# Antibody side chains at a basic site on an EndoU domain-containing protein

A surface rich in arginine and lysine poses a chemical problem for a binder. Covering these charges strips away their water, and the binder must repay that cost while also fitting the nonpolar groups between them. The site examined here, on an EndoU domain-containing protein from Enterobacterales, presented such a mixture across loops and strands.

Target sequence: MCIRKPGKTIYPSTWPANKIVNVVGDIATSPDTTWYAQTGTGGLYTKAGRPSRWVAWETRNNVRVRVVYEPANGKVITAFPDAGLVPPTLKPVK

Starting antibody Fv: VH: QVQLVQSGAEVKKPGSSVKVSCKASGGNFSSHIYHWVRQAPGQGLEWMGEIDVKNGKIDYNQRFKGRVTITADESTSTAYMELSSLRSEDTAVYYCAREESVGNSYYIDIWGQGTLVTVSS VL: DIVMTQTPLSLSVTPGQPASISCRSSQSLLNKYGDYPLHWYLQKPGQSPQLLIYEADNQFSGVPDRFSGSGSGTDFTLKISRVEAEDVGVYYCMQMLYIPLTFGQGTKLEIK

Computed backbone of the complex, before any changes:
Amino acid sequence: MCIRKPGKTIYPSTWPANKIVNVVGDIATSPDTTWYAQTGTGGLYTKAGRPSRWVAWETRNNVRVRVVYEPANGKVITAFPDAGLVPPTLKPVK
Amino acid sequence: QVQLVQSGAEVKKPGSSVKVSCKASGGNFSSHIYHWVRQAPGQGLEWMGEIDVKNGKIDYNQRFKGRVTITADESTSTAYMELSSLRSEDTAVYYCAREESVGNSYYIDIWGQGTLVTVSS
Amino acid sequence: DIVMTQTPLSLSVTPGQPASISCRSSQSLLNKYGDYPLHWYLQKPGQSPQLLIYEADNQFSGVPDRFSGSGSGTDFTLKISRVEAEDVGVYYCMQMLYIPLTFGQGTKLEIK
């Protein structure tokens, strides 16, 4: 039993795990990445004091990747291929 | 305006194969996911598998893996399902169905008319 | 596999009266977007299934207002506020979060 659309499991079959990690890491560290506030208002913490989550959709090697990042902890929470539109209710962080 | 028109009823012997076609009209065939679902007489619905025509990704219900093959032909806007090594319990109506996506939502919105496949000795 | 359990399996309803059908999943159907890919279908006698409600509570286009859906987590409900003769058939819930896609057993609705 597996999740049917785990972020559109469309990483190319030719991508080994280390390439996926490198692509996600590049997105997470690039100054050109456009982050949106998934939680909070763009700071490191939400109003309730929990680490904020930022989300980005960025393309690498013709694959659009959705990355969720916790800036307070410097870590990627999830990353999946996702061709969906950025929800219009999300506000840019940068 | 979008229709899925399936091939006609078939009578098959045990051990043979059947290939059912599903022609899409009035829509963008290549941008959708197509599903195959069967229904034995008097029974419920059973999902067999799907094909994402845009990227070629295919997923099967493991109960049928090894016997079912799902394909698509973009030039004719037609999806196919082939079931091999037929048994009497494969007697069913076979449906194709289209999945629509809007934003983050996805759902099956259009079904073909169904194809009765009868497997008898 | 996700087991979808419908109750009741059969309903007999006087026209104009309400009907309610329950669907329970063996695991939460919450996806990463905060939505439930749990859908309701009606199969009228001799016909293909047709979509009524998508993602637990959204009425599909062209479906009468008397049909509504609700629920979250593992528990979902389809309601018909006033049953009409054209509502006869078998109702199915279906989940699209996990492979394989799975349906409830169906609930047959009849007019008494």

Residues were numbered sequentially along each chain, not by an antibody convention. All structures, and all judgments of whether a swap strengthened or weakened binding, were computed rather than measured. Each mutant was compared with the baseline, the best design up to that point.

## Light CDR3 and the target's N-terminal segment

Light Leu101, which only grazed target Arg4, was changed to Gln. The mutant was predicted to be a stronger binder than the starting design and became the baseline. Gln101 rested against Arg4, although light Tyr98 lost its contact with target Cys2. A polar amide was probably a better neighbour for the charged arginine than the methyl groups of leucine.

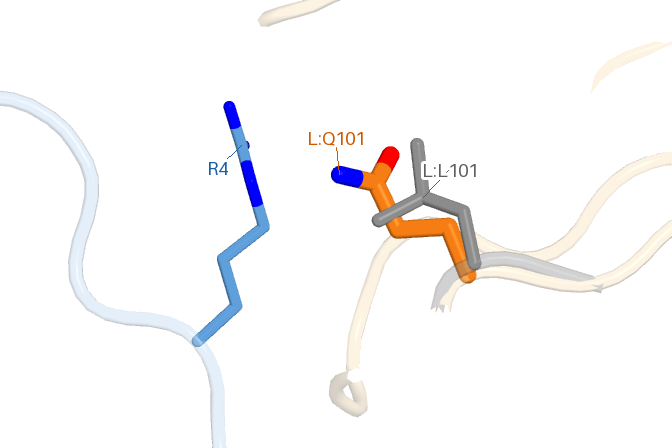
Light Leu101 to Gln beside target Arg4, with the old side chain in gray, the new one in orange and the target in blue. Dashes in these pictures mark polar contacts in a single prediction; the text counts only contacts that most of the models share.

Light Tyr98, which lay against target Met1 and Ile3, was swapped for Val. This was predicted to be detrimental, and Tyr was kept. Valine touched both residues as well as target Cys2, but light Tyr33 lost contact with target Thr78. The broad ring may have covered this nonpolar segment better, or helped hold the light chain in position.

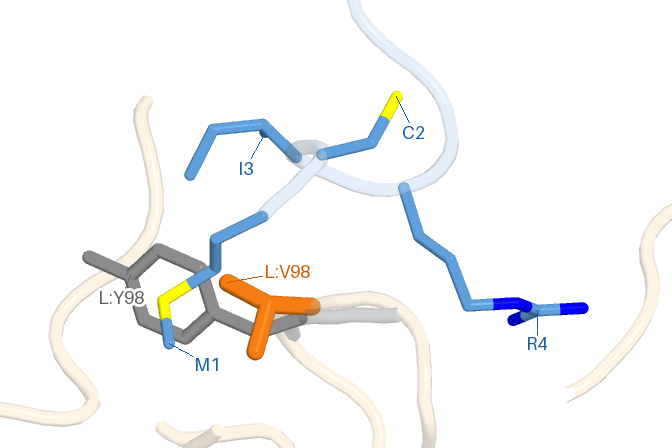
Light Tyr98 to Val, with target Met1, Cys2, Ile3 and Arg4.

## Around target Gln38 and Arg66

Light Tyr54, a framework residue hydrogen-bonded to the backbone of target Gln38, was changed to His. Predicted affinity fell sharply, and the swap was dropped. The complex could not be modelled reliably, so the new contacts were unknown. The shorter histidine may have been unable to reach the backbone that tyrosine had engaged.

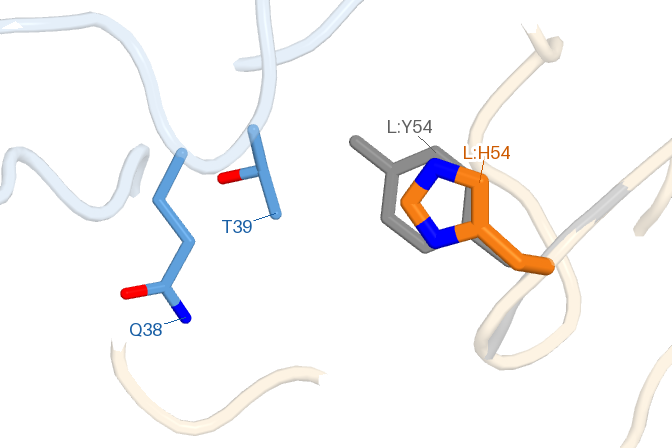
Light Tyr54 to His, overlaid on the baseline pose near target Gln38 and Thr39.

In heavy CDR3, Val102 sat against target Gln38 and Leu90 and was replaced by Trp. In the prediction, this hurt binding badly, and Val stayed. No dependable arrangement of the partners emerged. The indole was plausibly too large for the space that valine occupied.

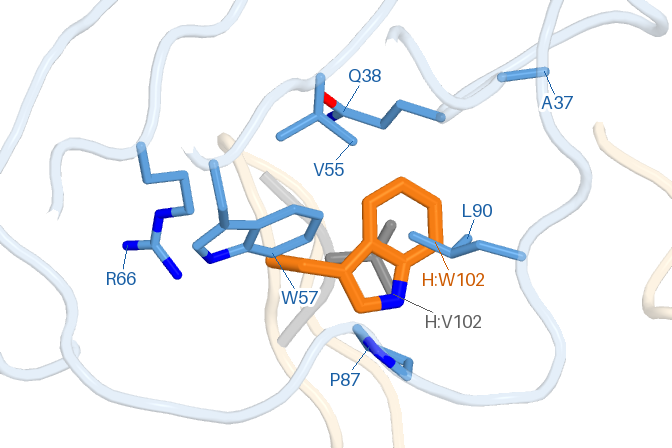
Heavy Val102 to Trp among target residues including Gln38, Trp57, Pro87 and Leu90.

One mutant combined heavy Gly103 to Gln with light Tyr36 to His. The glycine backbone had hydrogen-bonded to target Arg66, and the tyrosine, in light CDR1, had leaned on target Arg50. The binder was predicted to hold the target far less firmly, and neither swap was kept. Its placement was uncertain. Crowding near Arg66 or poorer coverage of Arg50 could have contributed, but the pair did not separate them.

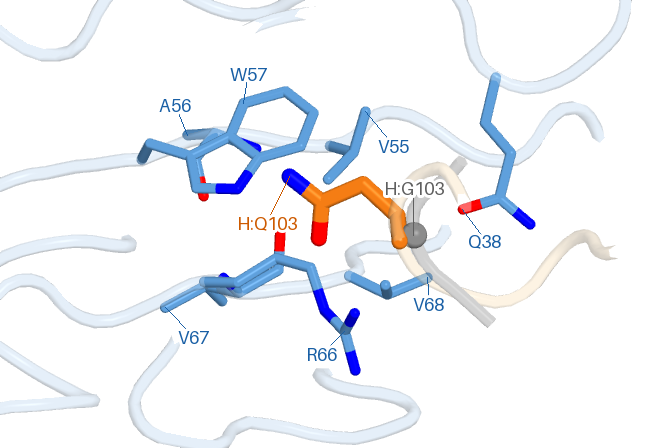
Heavy Gly103 to Gln, overlaid on the baseline pose near target Gln38, Val55, Arg66 and Val68.

Heavy Gly103, the backbone partner of target Arg66, was next changed alone to Asp. This mutant was computed to be a much weaker binder than the baseline and was set aside. It gave no trustworthy bound structure. Although a carboxylate can pair with arginine, any such attraction was apparently outweighed, perhaps by the cost of fitting a side chain here.

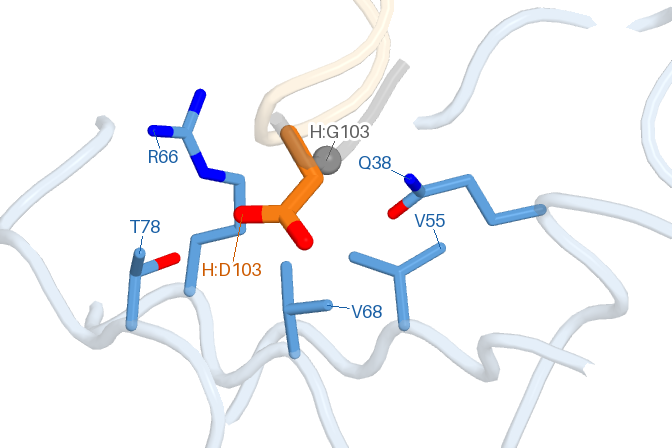
Heavy Gly103 to Asp, overlaid on the baseline pose near target Val55, Arg66 and Thr78.

Heavy Gly103 to Asn placed a neutral residue similar in size to Asp at the same contact with target Arg66. The swap was predicted to be highly detrimental, and Gly remained. The binding geometry was again unresolved. Charge alone therefore seemed an unlikely explanation. More probably the site lacked room, or the loop needed a backbone conformation that glycine adopts most easily.

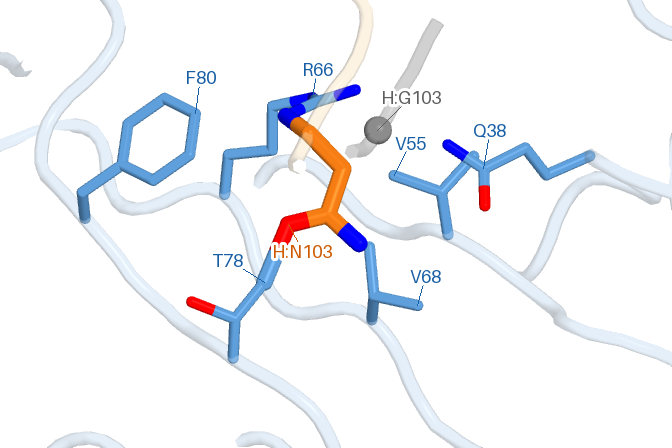
Heavy Gly103 to Asn, with target residues including Val55, Arg66, Val68 and Phe80.

## The light chain facing target Arg50 and Arg53

Light Asp35 in CDR1, which formed a salt bridge with target Arg53, was changed to Ser. Computed affinity dropped steeply, so Asp was retained. The mutant could not be placed on the target with confidence. Serine is short and uncharged, and loss of the ion pair was the likely cause.

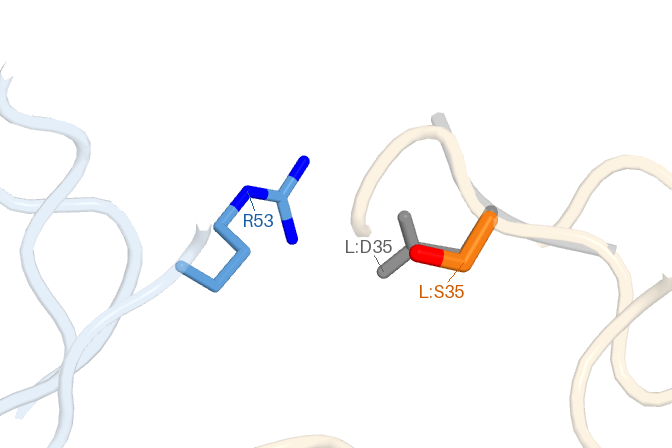
Light Asp35 to Ser, overlaid on the baseline pose beside target Arg53.

Light Asp57 in CDR2 touched target Ala48 and formed a salt bridge with target Arg50. Its swap to Glu appeared to hurt binding in the model and was not adopted. Glutamate contacted both residues and gained a hydrogen bond to target Thr46, but the salt bridge was gone. The extra methylene probably carried the charge out of position.

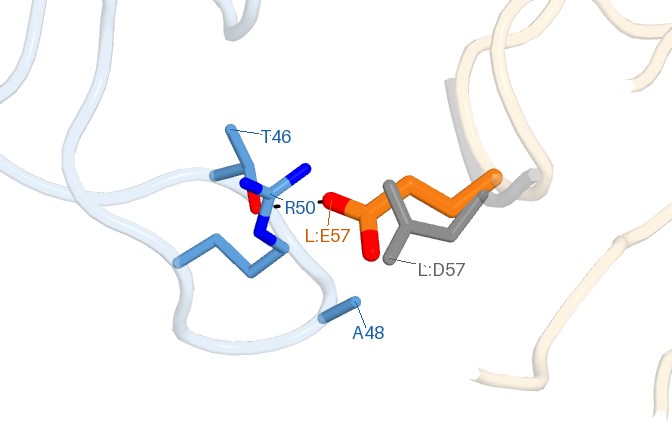
Light Asp57 to Glu, with target Thr46, Ala48 and Arg50.

Light Tyr33 to Asn was paired with light Tyr36 to Leu. Tyr33 had made a backbone hydrogen bond to target Arg53 and covered target Ile77 and Thr78, while Tyr36 had met target Arg50. The modelled binder held the target less firmly, and both tyrosines stayed.

Asn33 kept the backbone bond but lost the packing, whereas Leu36 still touched Arg50. Elsewhere, light Asp57 gained a hydrogen bond to target Thr46, light Asn58 gained one to the backbone of target Gly40, and light Ser61 met target Thr89. These gains apparently did not make up for the missing rings, although neither swap could be blamed individually.

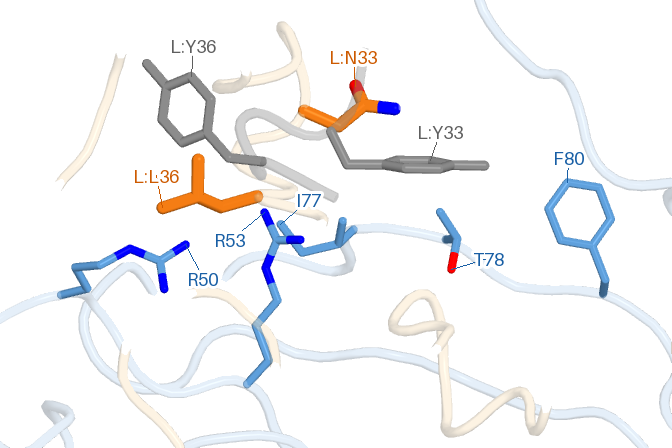
Light Tyr33 to Asn and light Tyr36 to Leu, with target Arg50, Arg53, Ile77, Thr78 and Phe80.

## Target Met1 to Arg4 and the interface rim

Heavy Glu99 to Lys was combined with light Asn58 to Asp. Glu99, in heavy CDR3, had formed a salt bridge with target Arg4, and Asn58, in light CDR2, had rested on target Thr39. The mutant was predicted to be a far weaker binder and was discarded. No reliable complex was obtained. Charge reversal beside Arg4 was a plausible cause, but this mutant alone could not apportion the loss.

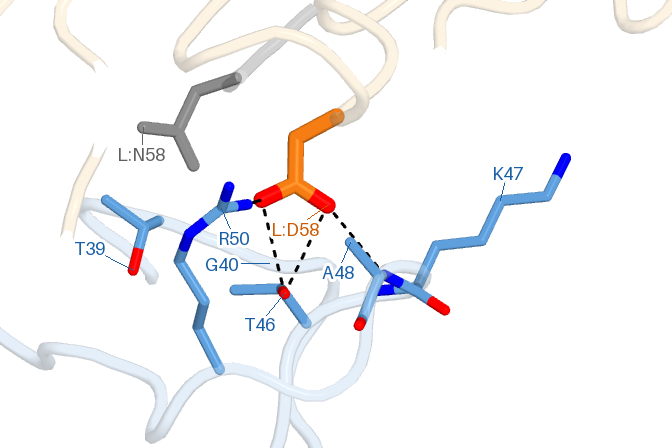
Light Asn58 to Asp, with target residues including Thr39, Gly40 and Lys47.

Heavy Asn28 to Met accompanied light Gln27 to Phe, each in its chain's CDR1. Asn28 had no consistent target contact, and Gln27 only brushed target Met1. The pair was predicted to be strongly detrimental and was not kept. The bound geometry was uncertain, and the sparse original contacts did not explain so large an effect.

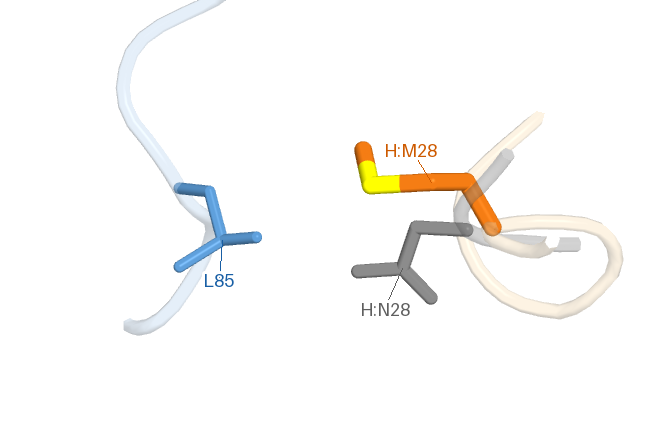
Heavy Asn28 to Met, shown with target Leu85.

Heavy Asn28 to Pro was then made together with light Ile99 to Leu. Asn28 lacked a stable partner on the target, whereas Ile99, in light CDR3, shared a backbone-to-backbone hydrogen bond with target Cys2 and lay against target Arg4. Predicted affinity decreased, and the baseline stood.

Leu99 preserved both interactions and Pro28 still made no lasting contact, but heavy Asn104 lost its backbone hydrogen bond to target Gln38. Either the rigid proline or the altered branching of leucine might have shifted the fit.

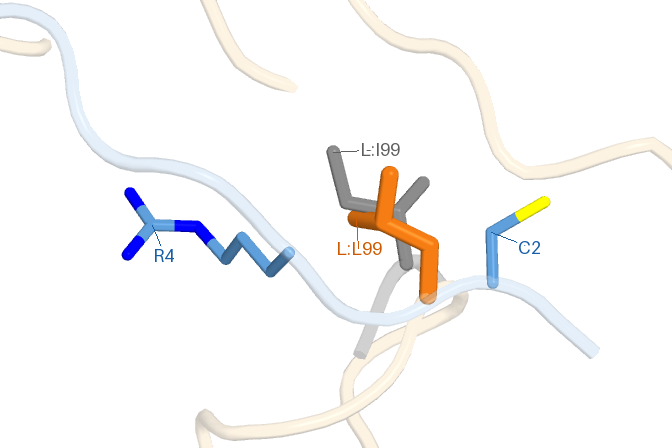
Light Ile99 to Leu, with target Cys2 and Arg4.

Heavy Glu99, the salt-bridge partner of target Arg4, was also changed to Lys alone. The swap was computed to hurt binding, and Glu was kept. Lysine put a positive charge close to Arg4, and both heavy Val102 and heavy Asn104 lost their contacts with target Gln38. Repulsion probably disturbed the seating of heavy CDR3. The predicted loss was smaller than when light Asn58 to Asp was also present, suggesting that the light-chain swap had added harm.

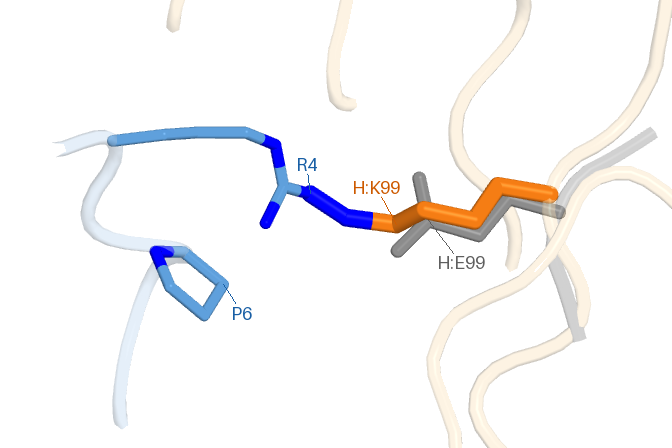
Heavy Glu99 to Lys, with target Arg4 and Pro6.

## Heavy CDR3 and neighbouring loops

Heavy Gly103 to Arg was paired with light Gly34 to Ser. Gly103 had bonded through its backbone to target Arg66, and Gly34, in light CDR1, had made only marginal contact with target Arg50. The binder was predicted to hold the target much less firmly, so both glycines stayed. The model gave no reliable view of the new contacts. As with the other swaps at heavy position 103, crowding or backbone strain was plausible, perhaps compounded by repulsion from Arg66. The serine's contribution was unknown.

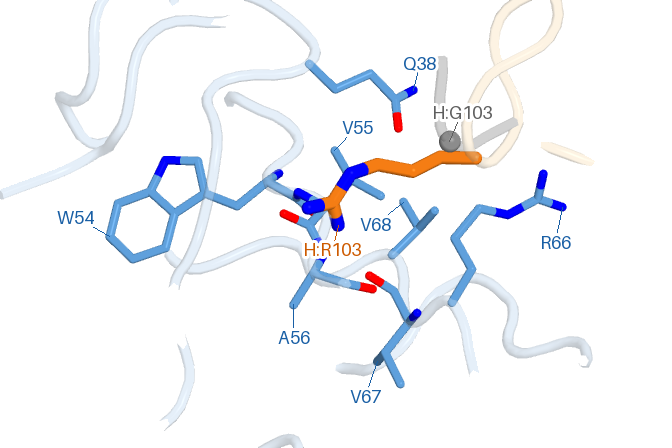
Heavy Gly103 to Arg, overlaid on the baseline pose near target Gln38, Val55, Arg66 and Val68.

Heavy Val102, in contact with target Gln38 and Leu90, was changed to Ile. This mutant was predicted to be a stronger binder and became the baseline. Isoleucine kept both contacts and also reached target Pro87. Together with the Trp result, this suggested a largely nonpolar recess with room for one more carbon but not for an indole.

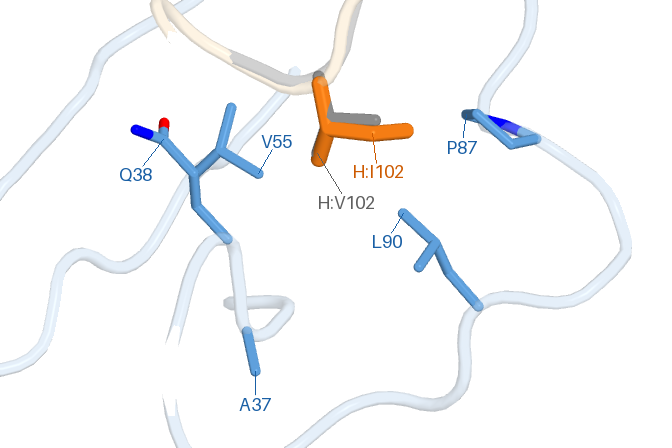
Heavy Val102 to Ile, with target Ala37, Gln38, Val55, Pro87 and Leu90.

Heavy Asp52 to Asn, in CDR2, was combined with heavy Tyr106 to Val, in CDR3. Asp52 had just skimmed target Gly7, and Tyr106 had scarcely reached target Arg4. The pair was predicted to be beneficial, and both swaps entered the baseline. Asn52 made no persistent target contact, and Val106 remained at the fringe of Arg4. The contacts did not explain the gain, and neither swap could be credited alone.

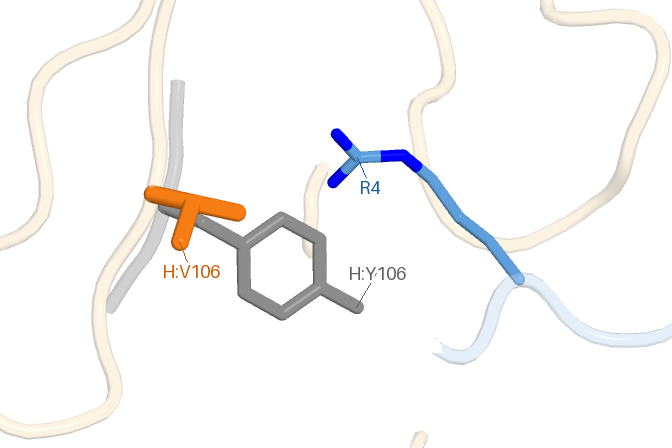
Heavy Tyr106 to Val beside target Arg4.

Heavy Gly103, with its backbone hydrogen bond to target Arg66, was changed to Phe. Computed affinity fell far below that of the baseline, and Gly was retained. The partners could not be positioned with any certainty. A nonpolar ring thus fared as poorly as polar and charged side chains, again pointing to limited room or a need for glycine's backbone freedom.

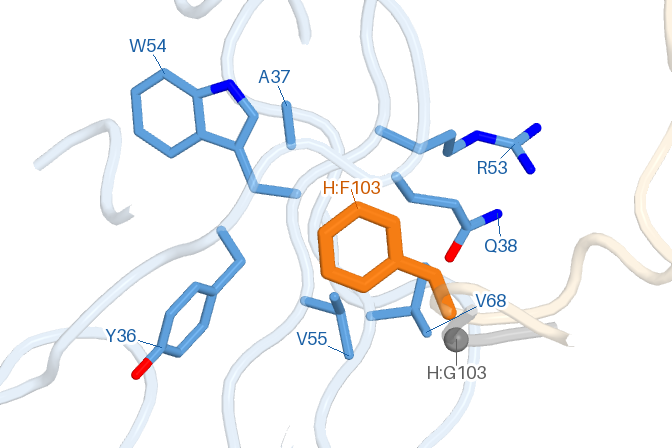
Heavy Gly103 to Phe, overlaid on the baseline pose near target Gln38, Arg53, Val55 and Val68.

## The whole interface

The best design carried light Leu101 to Gln, heavy Val102 to Ile, heavy Asp52 to Asn and heavy Tyr106 to Val. It was predicted to bind far more strongly than the starting design, and its interface was modelled with confidence.

Final antibody Fv: VH: QVQLVQSGAEVKKPGSSVKVSCKASGGNFSSHIYHWVRQAPGQGLEWMGEINVKNGKIDYNQRFKGRVTITADESTSTAYMELSSLRSEDTAVYYCAREESIGNSVYIDIWGQGTLVTVSS VL: DIVMTQTPLSLSVTPGQPASISCRSSQSLLNKYGDYPLHWYLQKPGQSPQLLIYEADNQFSGVPDRFSGSGSGTDFTLKISRVEAEDVGVYYCMQMLYIPQTFGQGTKLEIK

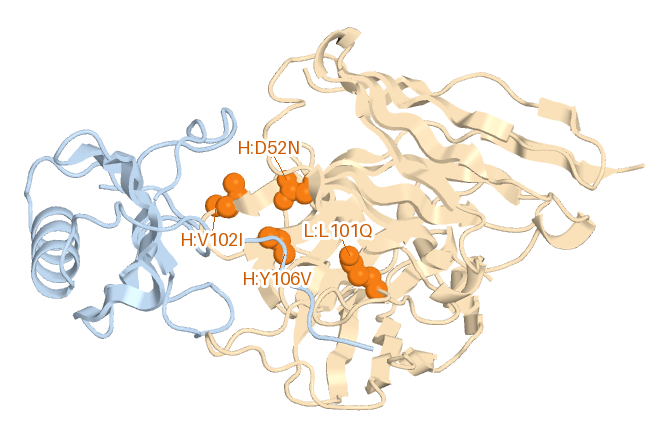
The whole final complex, with the target in pale blue, the binder in pale orange and side chains that differ from the start as orange spheres.

The predictions favored a binder that met the target's arginines with well-placed carboxylates: heavy Glu50 and Glu99 at Arg4, light Asp35 at Arg53, and light Asp57 at Arg50. Beside target Arg4, a polar Gln at light position 101 was preferred to Leu. In heavy CDR3, they favored a medium-sized branched residue, Ile102, against target Pro87 and Leu90, followed by Gly103 at target Arg66.

On the light chain, the preferred design kept Tyr54 bonded to the backbone of target Gln38, Tyr98 over target Met1 and Ile3, and the Tyr33 and Tyr36 pair. The changes to avoid, according to these predictions, were removing, lengthening or reversing the salt-bridging acids, shrinking those tyrosines, placing a bulky ring at heavy position 102, and adding a side chain at heavy position 103.